# Editing an antibody Fv against the Kremen protein 2 WSC domain

The starting design was an antibody Fv that met the WSC domain of mouse Kremen protein 2 with both its heavy and light chains. Every structure and outcome here came from computation, and none was measured.

Target sequence: MPGYLGCFVDSGAPPALSGPSGTSTKLTVQVCLRFCRMKGYQLAGVEAGYACFCGSESDLARGRPAPATDCDQICFGHPGQLCGGDGRLGIYEVS

Starting design: VH: QITLKESGPTLVKPTQTLTLTCTVSGFSLTGYDVNWIRQPPGKALEWLGVILLSGRTVYNAAFMSRLTITKDNSKNQVVLTMNNMDPVDTATYYCARADKINGREILVYWGQGTLVTVSS VL: DIQMTQSPSSLSASVGDRVTITCKASQDIDDALAWYQQKPGKAPKLLIYDASTRATGVPDRFSGSGYGTDFTFTISSLQPEDIATYFCQQYDETPYTFGQGTKLEIK

Modelled complex:
């Protein structure tokens, strides 16, 4: 997927991406990108197949990479896409 | 028996910070998400946010600039903090436990609610 | 945000009547829709989830149907204890949103 920055640890304290968040039973990478773009954020992270988190470049500077295989959850809204994992954000640049 | 109970001040002045505590019994906060919902008098319910079993939060964007939800699993408490209260924030505030059914957040168990009045 | 438009806003009916309340979502939410009953001064009580599944302990006279954007809640034979306000709620995506309610009264 264009703009993919990799898989990152998200323990929640502090959150890996500090901006707005949401969940959708129809989550796709594009849904999350649009959500974060409309909120004015530079980064979008998908987690657990259904959660979207937005963030800024300063959040990424604190980021802790995780193995790519940890971000293997199928997106609830698109069976051909991956939407992070449990405690794992797939982070994208918002264009 | 699963119970949730909201506690905190019933009267807050404009600009002050509201802090409400949801005390839970009959289940572990490590296993279930807890949501906050409010209902202005005579109006529709408004979802404020959720703290997930993991401790991560999802907020309604309309409130996220002044809303914080935290929890202490060992004390069975979920805490809502809302800054800069205004008379339009007058509402009954509820906490509710969600059951996750087919990947969906279903609000099965509700607290009794607490009315918070914001008035000068 | 998904807007939930509920109708009617109020309704008066007799004991034994069939009561129907509708809820319309501003976008497709599949069947991610719940119906709640709320009596004055009380918290909402879940009656129906996933559009048509009755919650535990809810009498058979309460039912729901619908998929996509148009949803219906029915009380097959109104009882005196059914005086309440009824709300729909979507939980397909956050923020979760509620209908404005239907106040049900007995004639």
């Amino acid at each position: 997927m264009p703009g993919y920055l990799g898989c990152f640890v998200d323990s929640g304290a502090p959150p890996a991406l500090s901006g707005p968040s949401g969940t959708s039973t129809k989550l796709t990478v594009q849904v999350c990108l649009r959500f974060c773009r409309m909120k004015g954020y530079q980064l979008a992270g998908v987690e657990a197949g259904y959660a979207c988190f937005c963030g800024s470049e300063s959040d990424l500077a604190r980021g802790r990479p995780a193995p790519a295989t940890d971000c293997d959850q199928i997106c609830f809204g698109h069976p051909g896409q991956l939407c992070g994992g449990d405690g794992r954000l797939g982070i994208y640049e918002v264009s | 028996q699963i119970t949730l109970k909201e506690s905190g001040p019933t009267l807050v002045k404009p600009t002050q910070t509201l802090t409400l505590t949801c005390t839970v019994s009959g289940f572990s906060l490590t296993g279930y998400d807890v949501n906050w919902i409010r209902q202005p008098p005579g109006k529709a319910l408004e979802w404020l946010g959720v703290i997930l079993l993991s401790g991560r939060t999802v907020y309604n964007a309309a409130f996220m600039s002044r809303l914080t939800i935290t929890k202490d699993n060992s004390k069975n408490q979920v805490v809502l903090t809302m800054n800069n209260m205004d008379p339009v924030d007058t509402a009954t505030y509820y906490c509710a436990r969600a059951d996750k059914i087919n990947g969906r957040e279903i609000l099965v168990y509700w607290g009794q609610g607490t009315l918070v009045t914001v008035s000068s | 945000d998904i807007q939930m438009t509920q109708s009617p806003s109020s309704l008066s009916a007799s004991v034994g009547d069939r009561v129907t309340i509708t809820c319309k979502a501003s976008q497709d939410i599949d069947d991610a829709l719940a119906w709640y009953q709320q009596k004055p001064g009380k918290a909402p009580k879940l009656l129906i989830y996933d559009a048509s599944t009755r919650a535990t302990g809810v009498p058979d006279r309460f039912s729901g149907s619908g998929y996509g954007t148009d949803f219906t809640f029915t009380i097959s034979s109104l009882q005196p204890e059914d005086i309440a306000t009824y709300f729909c709620q979507q939980y397909d995506e956050t923020p979760y949103t509620f209908g404005q309610g239907t106040k049900l009264e007995i004639k």

Binder residues carry H: for the heavy chain or L: for the light chain, and target residues have no prefix. Numbering is sequential along each chain and follows no antibody scheme.

In CDR-H2, H:R56 formed salt bridges with D10 and E47, while H:V58 lay against S21 and G22 on a target strand. Framework residue H:M64 covered G19 and P20, and H:K100 in CDR-H3 rested against Y50. CDR-L3 followed the strand into the next loop: L:T94 and L:D92 made backbone hydrogen bonds with T23 and T25, respectively, and L:E93 touched S24. K26 formed salt bridges with L:D30 and L:D92 and a hydrogen bond with the L:D28 backbone.

## Variant 1: H:E105K

Due to H:E105K, the predicted interaction was reinforced. The CDR-H3 glutamate had no stable partner on the target, whereas lysine hydrogen-bonded to Y50, which lost its contact with H:K100. The long side chain probably helped by bringing a donor to the tyrosine hydroxyl, though the charge reversal may also have mattered. This variant became the incumbent, the best design so far and the base for further edits.

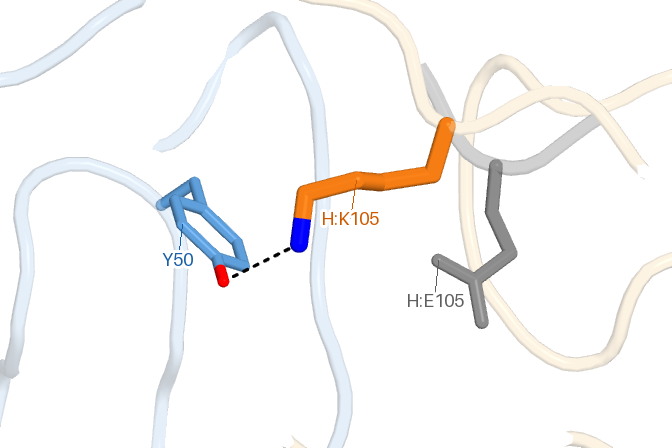
H:E105K is shown with the old side chain in gray, the new one in orange and target Y50 in blue. Throughout, dashed lines are the polar contacts of just the one model drawn; the text goes by what most predictions agree on, which may be fewer bonds.

## Variant 2: H:V58T

H:V58T seemed to diminish predicted affinity sharply. Valine had rested against S21, G22 and F53, and with threonine the complex could not be placed reliably. The two side chains are similar in size, so the likely problem was a hydroxyl replacing a methyl group beside the F53 ring. The incumbent stayed.

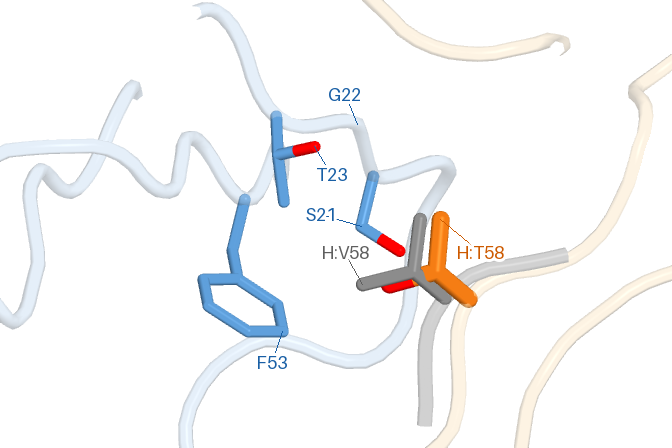
H:V58T is shown with target S21, G22, T23 and F53.

## Variant 3: L:E93T

The computed outcome of L:E93T for engagement of the target was a loss. Glutamate had lain against S24, while threonine only grazed T23 and S24. A short, branched side chain may have lacked the reach needed at this CDR-L3 position. New heavy-chain contacts with Y50 did not compensate, and the edit was dropped.

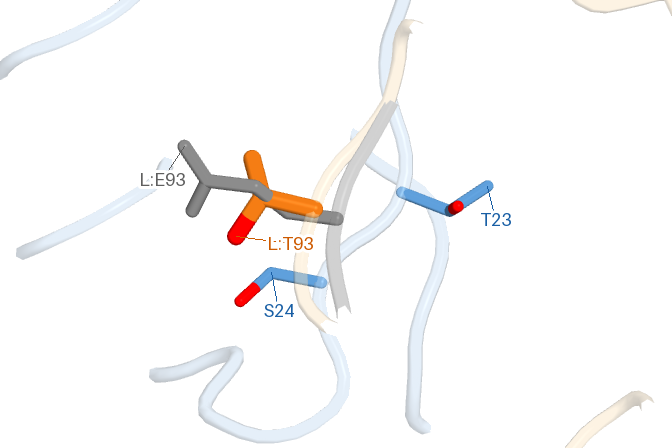
L:E93T is shown with target T23 and S24.

## Variant 4: H:R104Q and L:I29Y

The predicted binding call for H:R104Q with L:I29Y was essentially no change. In CDR-H3, glutamine turned arginine's marginal contact with T25 into close contact and a hydrogen bond. In CDR-L1, tyrosine lost isoleucine's faint contact with K26, and the L:D92 salt bridge to K26 also disappeared. The effects may have cancelled, but neither edit was tested alone. Neither was kept.

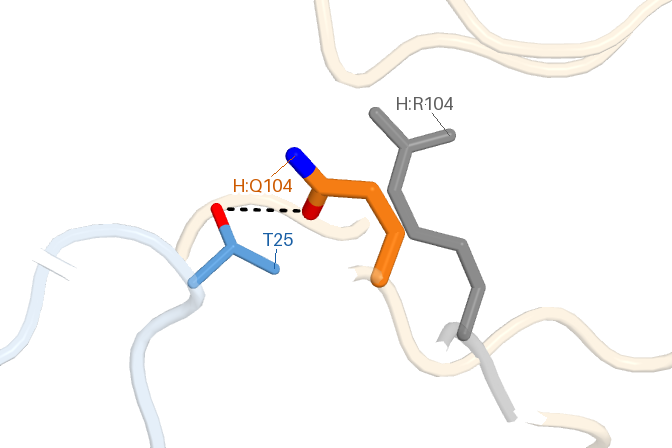
H:R104Q is shown with target T25.

## Variant 5: L:D92T

Relative to the incumbent, L:D92T made the modeled interaction neither stronger nor weaker. Threonine preserved the hydrogen bonds to T25 but gave up the salt bridge to K26. The charge therefore looked dispensable, although new heavy-chain contacts with E47, Y50 and D86 could have masked a cost. Aspartate was retained.

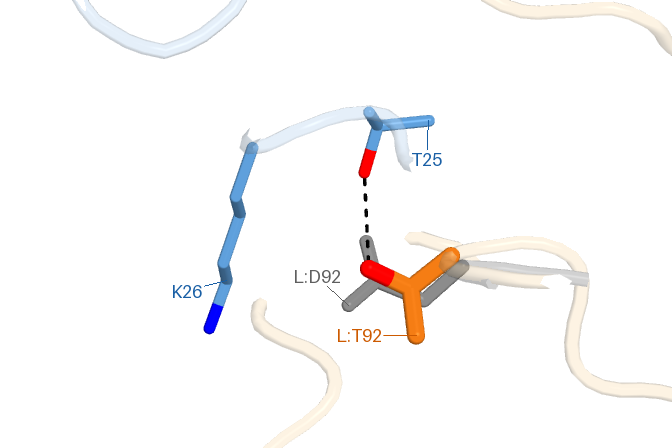
L:D92T is shown with target T25 and K26.

## Variant 6: H:V58Y and L:E93Y

The modeled complex suggested that H:V58Y with L:E93Y greatly loosened binding. Valine had contacted S21, G22 and F53, and glutamate had contacted S24, but the variant had no dependable binding geometry. A tyrosine ring may have been too bulky so close to the target backbone. The loss could not be assigned to either edit, and both were discarded.

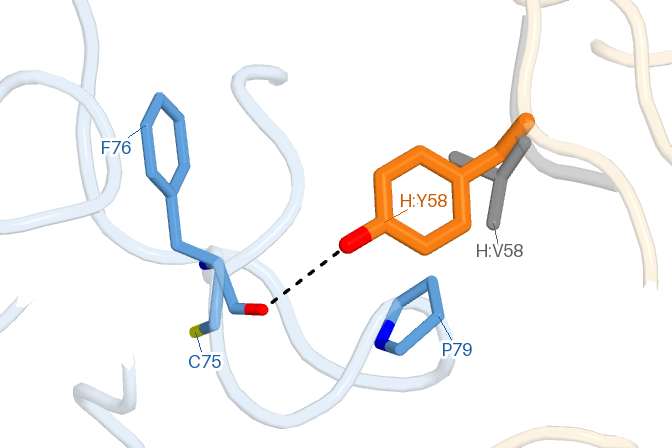
H:V58Y is shown with target C75, F76 and P79, with the old binder laid onto the new pose.

## Variant 7: L:T94D

Due to L:T94D, the predicted interaction was undermined. Aspartate kept threonine's hydrogen bonds to the T23 backbone, added another to T23 and lay against G22 and T23. Elsewhere, H:K105 lost its bond to Y50. The local contacts did not explain the loss, but stripping water from a carboxylate may have cost more than they repaid. Threonine stayed.

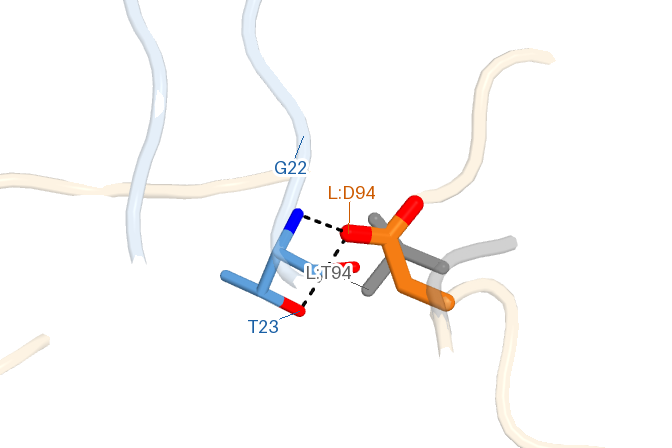
L:T94D is shown with target G22 and T23.

## Variant 8: H:N102E

H:N102E seemed to leave predicted affinity intact. Neither asparagine nor glutamate made lasting contact from this CDR-H3 position, which probably explained the tolerance for a new charge. H:D33 gained a bond to Y50 and H:R56 lost contact with G12, but both shifts had already accompanied neutral and weaker variants alike. The edit was not carried forward.

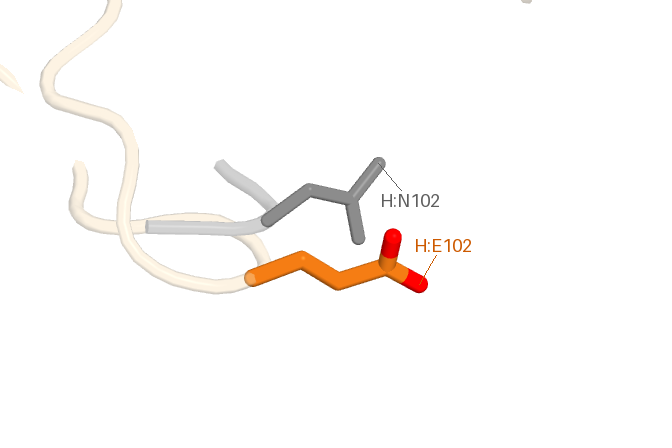
H:N102E is shown with no target residue close enough to draw.

## Variant 9: L:T94W

The computed outcome of L:T94W for target engagement was a large loss. Threonine had held the T23 backbone through both its own backbone and its hydroxyl, whereas tryptophan gave no trustworthy arrangement of the complex. The indole lacked that hydroxyl and was probably too large to let the backbones meet. The incumbent stood.

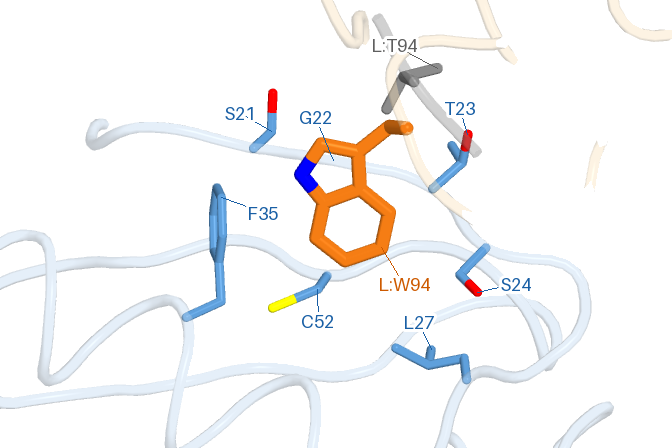
L:T94W is shown with target S21, G22, T23, S24, L27, F35 and C52.

## Variant 10: H:R56H

The predicted binding call for H:R56H was a loss. In the incumbent, arginine lay against D10, G12, P15 and F53, formed a salt bridge with D10 and hydrogen-bonded to the backbone of target L17. Histidine bonded to D10 and the G12 backbone and still touched F53, but lost the salt bridge, P15 and L17. Being shorter and mostly neutral, it probably could not replace arginine's reach and charge. Arginine was kept.

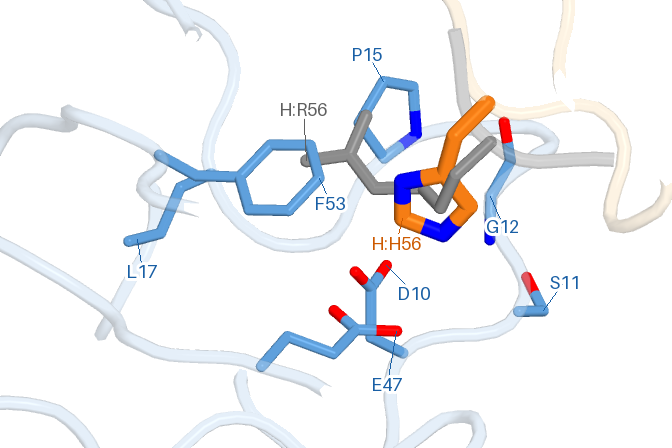
H:R56H is shown with target D10, S11, G12, P15, L17, E47 and F53.

## Variant 11: H:G103Q and L:A32P

Relative to the incumbent, H:G103Q with L:A32P made the modeled interaction much stronger. Glycine in CDR-H3 had only brushed F76, and glutamine supplied a side chain to lie against it. In CDR-L1, proline met T25 where alanine had made no stable contact. H:L53 also reached D86, H:V58 reached T23 and H:D33 bonded to Y50, while L:D92 lost a bond to T25.

Fuller coverage of the target loops, and perhaps stiffer binder loops, could explain the gain, but neither edit was isolated. Both entered the new incumbent.

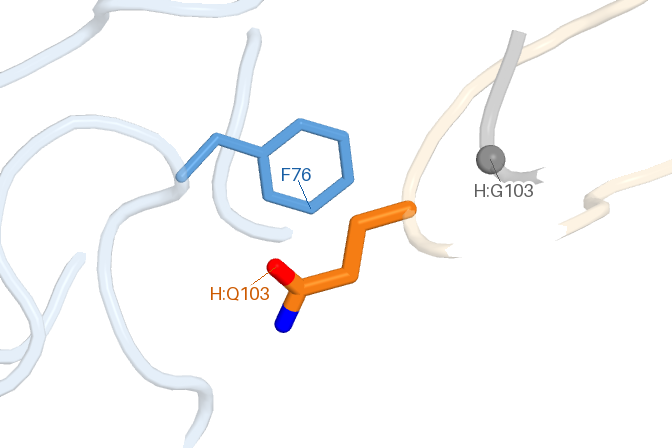
H:G103Q is shown with target F76.

## Variant 12: H:K100I

The modeled complex suggested that H:K100I slightly loosened binding. Lysine by now rested against F76, while isoleucine made no consistent contact with the target. Lysine's long hydrocarbon stem apparently reached a ring that the shorter, branched residue missed, so added hydrophobicity brought no benefit. Lysine stayed.

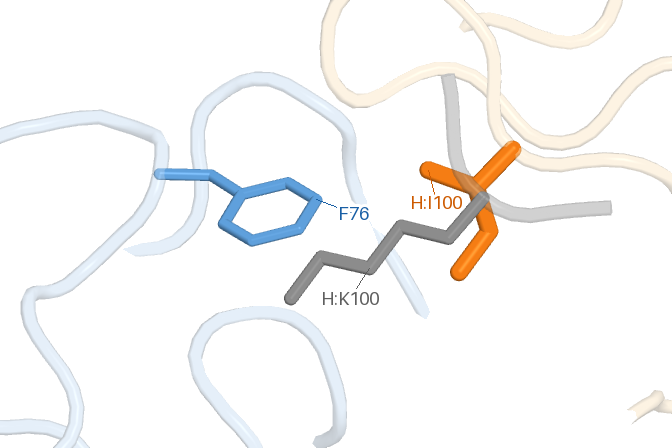
H:K100I is shown with target F76.

## Variant 13: H:R104N

Due to H:R104N, the predicted interaction was severely undermined. Arginine lay against T25 in this incumbent, and asparagine lost that contact. The contacts of L:P32 with T25 and H:R56 with P15 also went, as did the H:K105 bond to Y50. Glutamine had been tolerated in variant 4, so length may have mattered more than charge, although that variant had a different background and a second edit. Arginine was retained.

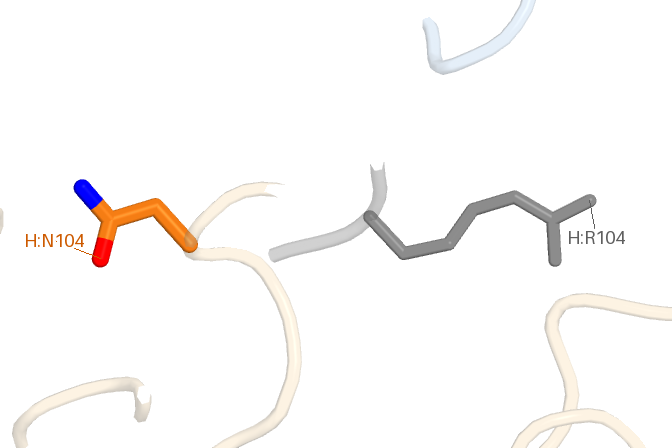
H:R104N is shown with the old binder laid onto the new pose and no target residue close enough to draw.

## Variant 14: H:S54Y

H:S54Y seemed to enhance predicted affinity slightly. The CDR-H2 serine had only skimmed D10, S11, E47, D86 and G87. Tyrosine settled against E47, A48, D86 and G87 and hydrogen-bonded to E47, plausibly filling spare room while offering a donor to an acidic patch. Lost contacts, including H:L53 with D86 and L:P32 with T25, may have limited the gain. This variant became the incumbent.

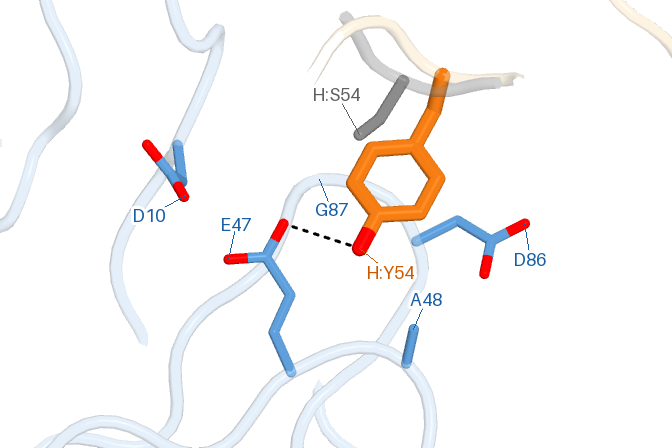
H:S54Y is shown with target D10, E47, A48, D86 and G87.

## Variant 15: L:E93L

The computed outcome of L:E93L for target engagement was a large loss. Leucine traded glutamate's contact with S24 for a glancing approach to T23 and S24, and H:R56 let go of P15 and the backbone of target L17. Taken with the threonine result, this suggested that a long, charged side chain suited this polar stretch better than a branched one. The edit was dropped.

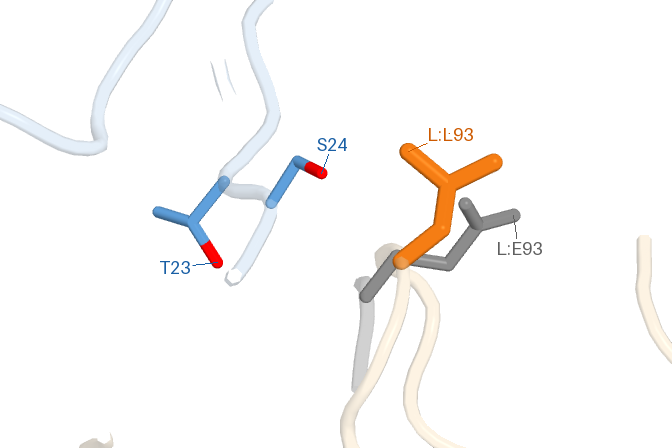
L:E93L is shown with target T23 and S24.

## Variant 16: H:Q103T

The predicted binding call for H:Q103T was a slight loss. Both residues lay against F76, so the local contacts offered little explanation, though the longer glutamine may have covered the ring better. Elsewhere, the L:D92 backbone lost a bond to T25. Glutamine stayed.

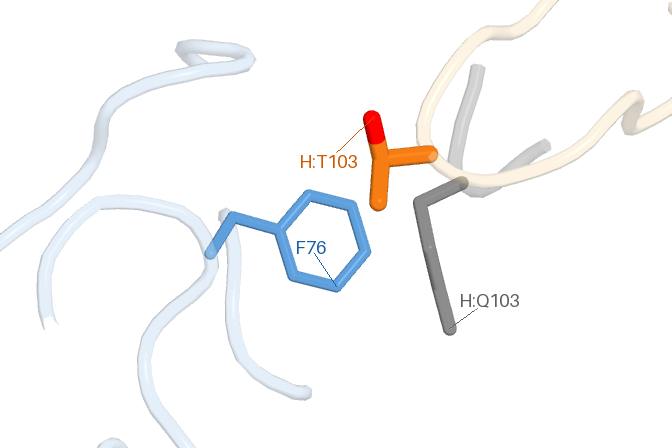
H:Q103T is shown with target F76.

## Variant 17: L:T94D

Relative to the current incumbent, L:T94D made the modeled interaction much weaker. Aspartate again preserved threonine's bonds to the T23 backbone and added a bond to T23 and contact with G22. This time H:V58 lost S21 and G22, and H:M64 lost P20. A charge beside the strand may have disturbed the heavy chain's seating along it. The edit was discarded.

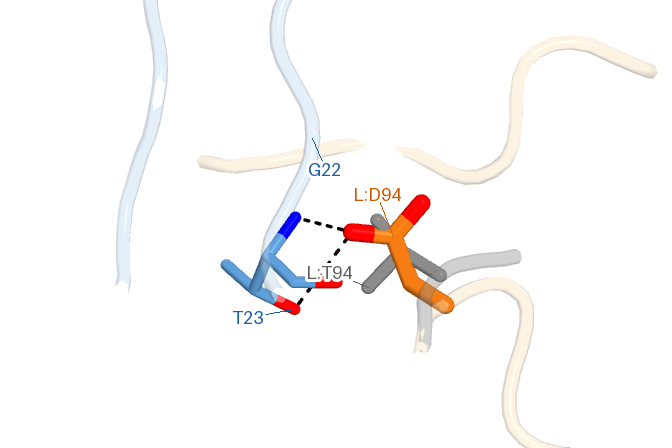
L:T94D is shown with target G22 and T23.

## Variant 18: H:G31S

The modeled complex suggested that H:G31S did not appreciably change binding. Neither glycine nor serine engaged the target steadily from CDR-H1. The contacts of H:V58 with T23 and H:M64 with P20 disappeared at no evident cost, suggesting that they were secondary. The incumbent was unchanged.

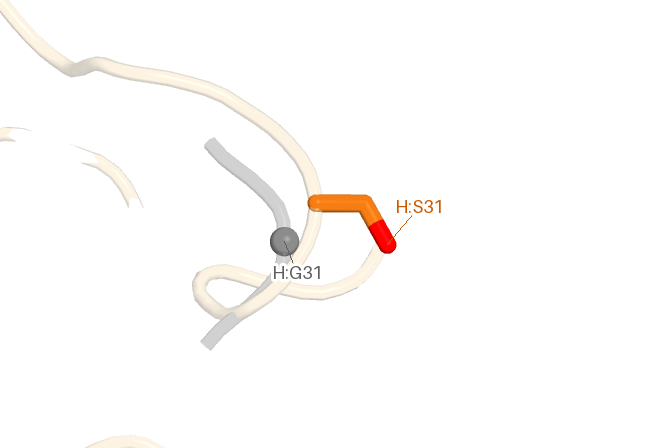
H:G31S is shown with no target residue close enough to draw.

## Variant 19: H:V58T

Due to H:V58T, the predicted interaction was again severely undermined. Valine had spanned S21, G22, T23 and F53, whereas threonine kept only G22. Nearby, H:Y54 lost its bond to E47 and its contact with G87, and H:R56 lost P15. The nonpolar valine probably helped seat CDR-H2 as a whole, and it was retained.

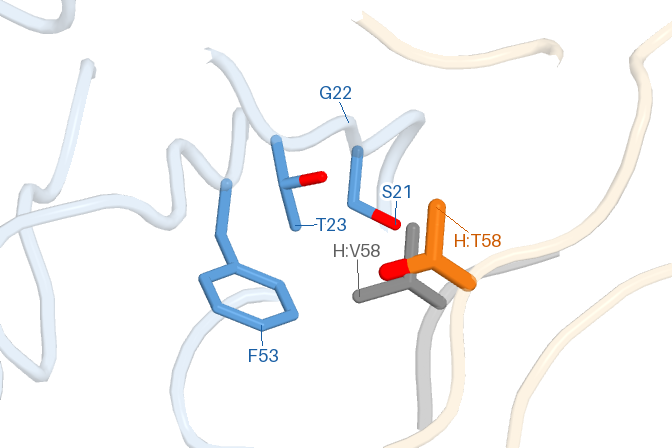
H:V58T is shown with target S21, G22, T23 and F53.

## The resulting design

The best design overall was variant 14, which carried H:S54Y, H:G103Q, H:E105K and L:A32P. Its predicted binding was far better than that of the starting design, and its interface was modeled with confidence.

Final design: VH: QITLKESGPTLVKPTQTLTLTCTVSGFSLTGYDVNWIRQPPGKALEWLGVILLYGRTVYNAAFMSRLTITKDNSKNQVVLTMNNMDPVDTATYYCARADKINQRKILVYWGQGTLVTVSS VL: DIQMTQSPSSLSASVGDRVTITCKASQDIDDPLAWYQQKPGKAPKLLIYDASTRATGVPDRFSGSGYGTDFTFTISSLQPEDIATYFCQQYDETPYTFGQGTKLEIK

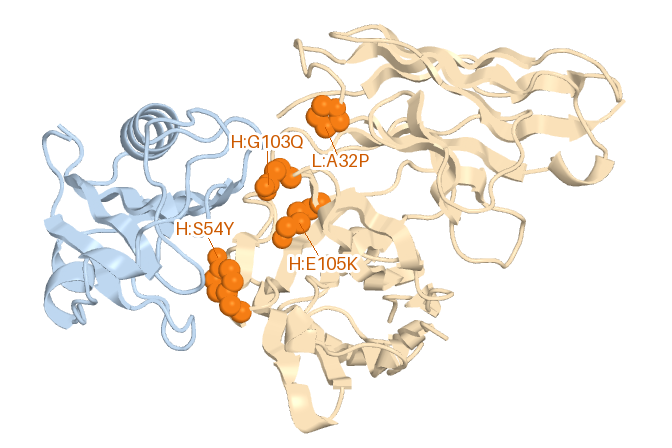
The whole final complex is shown with the target in pale blue, the binder in pale orange and the side chains that differ from the start as orange spheres.

## What this target wanted from a binder

The predictions favored a close fit along target S21 to K26. They called for a compact nonpolar side chain at H:V58, beside the strand and F53, and a small, neutral hydrogen-bonding one at L:T94, against T23. L:E93 beside S24 did better than either threonine or leucine. L:D92 tolerated losing its charge in a variant that kept the hydrogen bonds to T25, and L:D30 offered K26 another acidic partner.

Around that stretch, the predictions favored reach. H:R56 supplied a long cation for D10 and the backbone of target L17, and H:Y54 added an aromatic donor at E47 for a small gain. In CDR-H3, lysine at H:K105 bonded to Y50, and glutamine was slightly preferred to threonine at H:Q103 beside F76. That glutamine arrived with L:P32, so their large gain belonged to the pair. Long side chains were also favored at H:R104 and, mildly, H:K100, although neither was among the final design's steady contacts.

The predictions disfavored a polar substitute for H:V58, aspartate or tryptophan in place of L:T94, and paired tyrosines at H:V58 and L:E93. They also went against shortening H:R56 to histidine or H:R104 to asparagine. The edits at H:G31 and H:N102, which reached nothing on the target, made little difference. As L:T94D showed, extra local contacts alone did not ensure better predicted binding.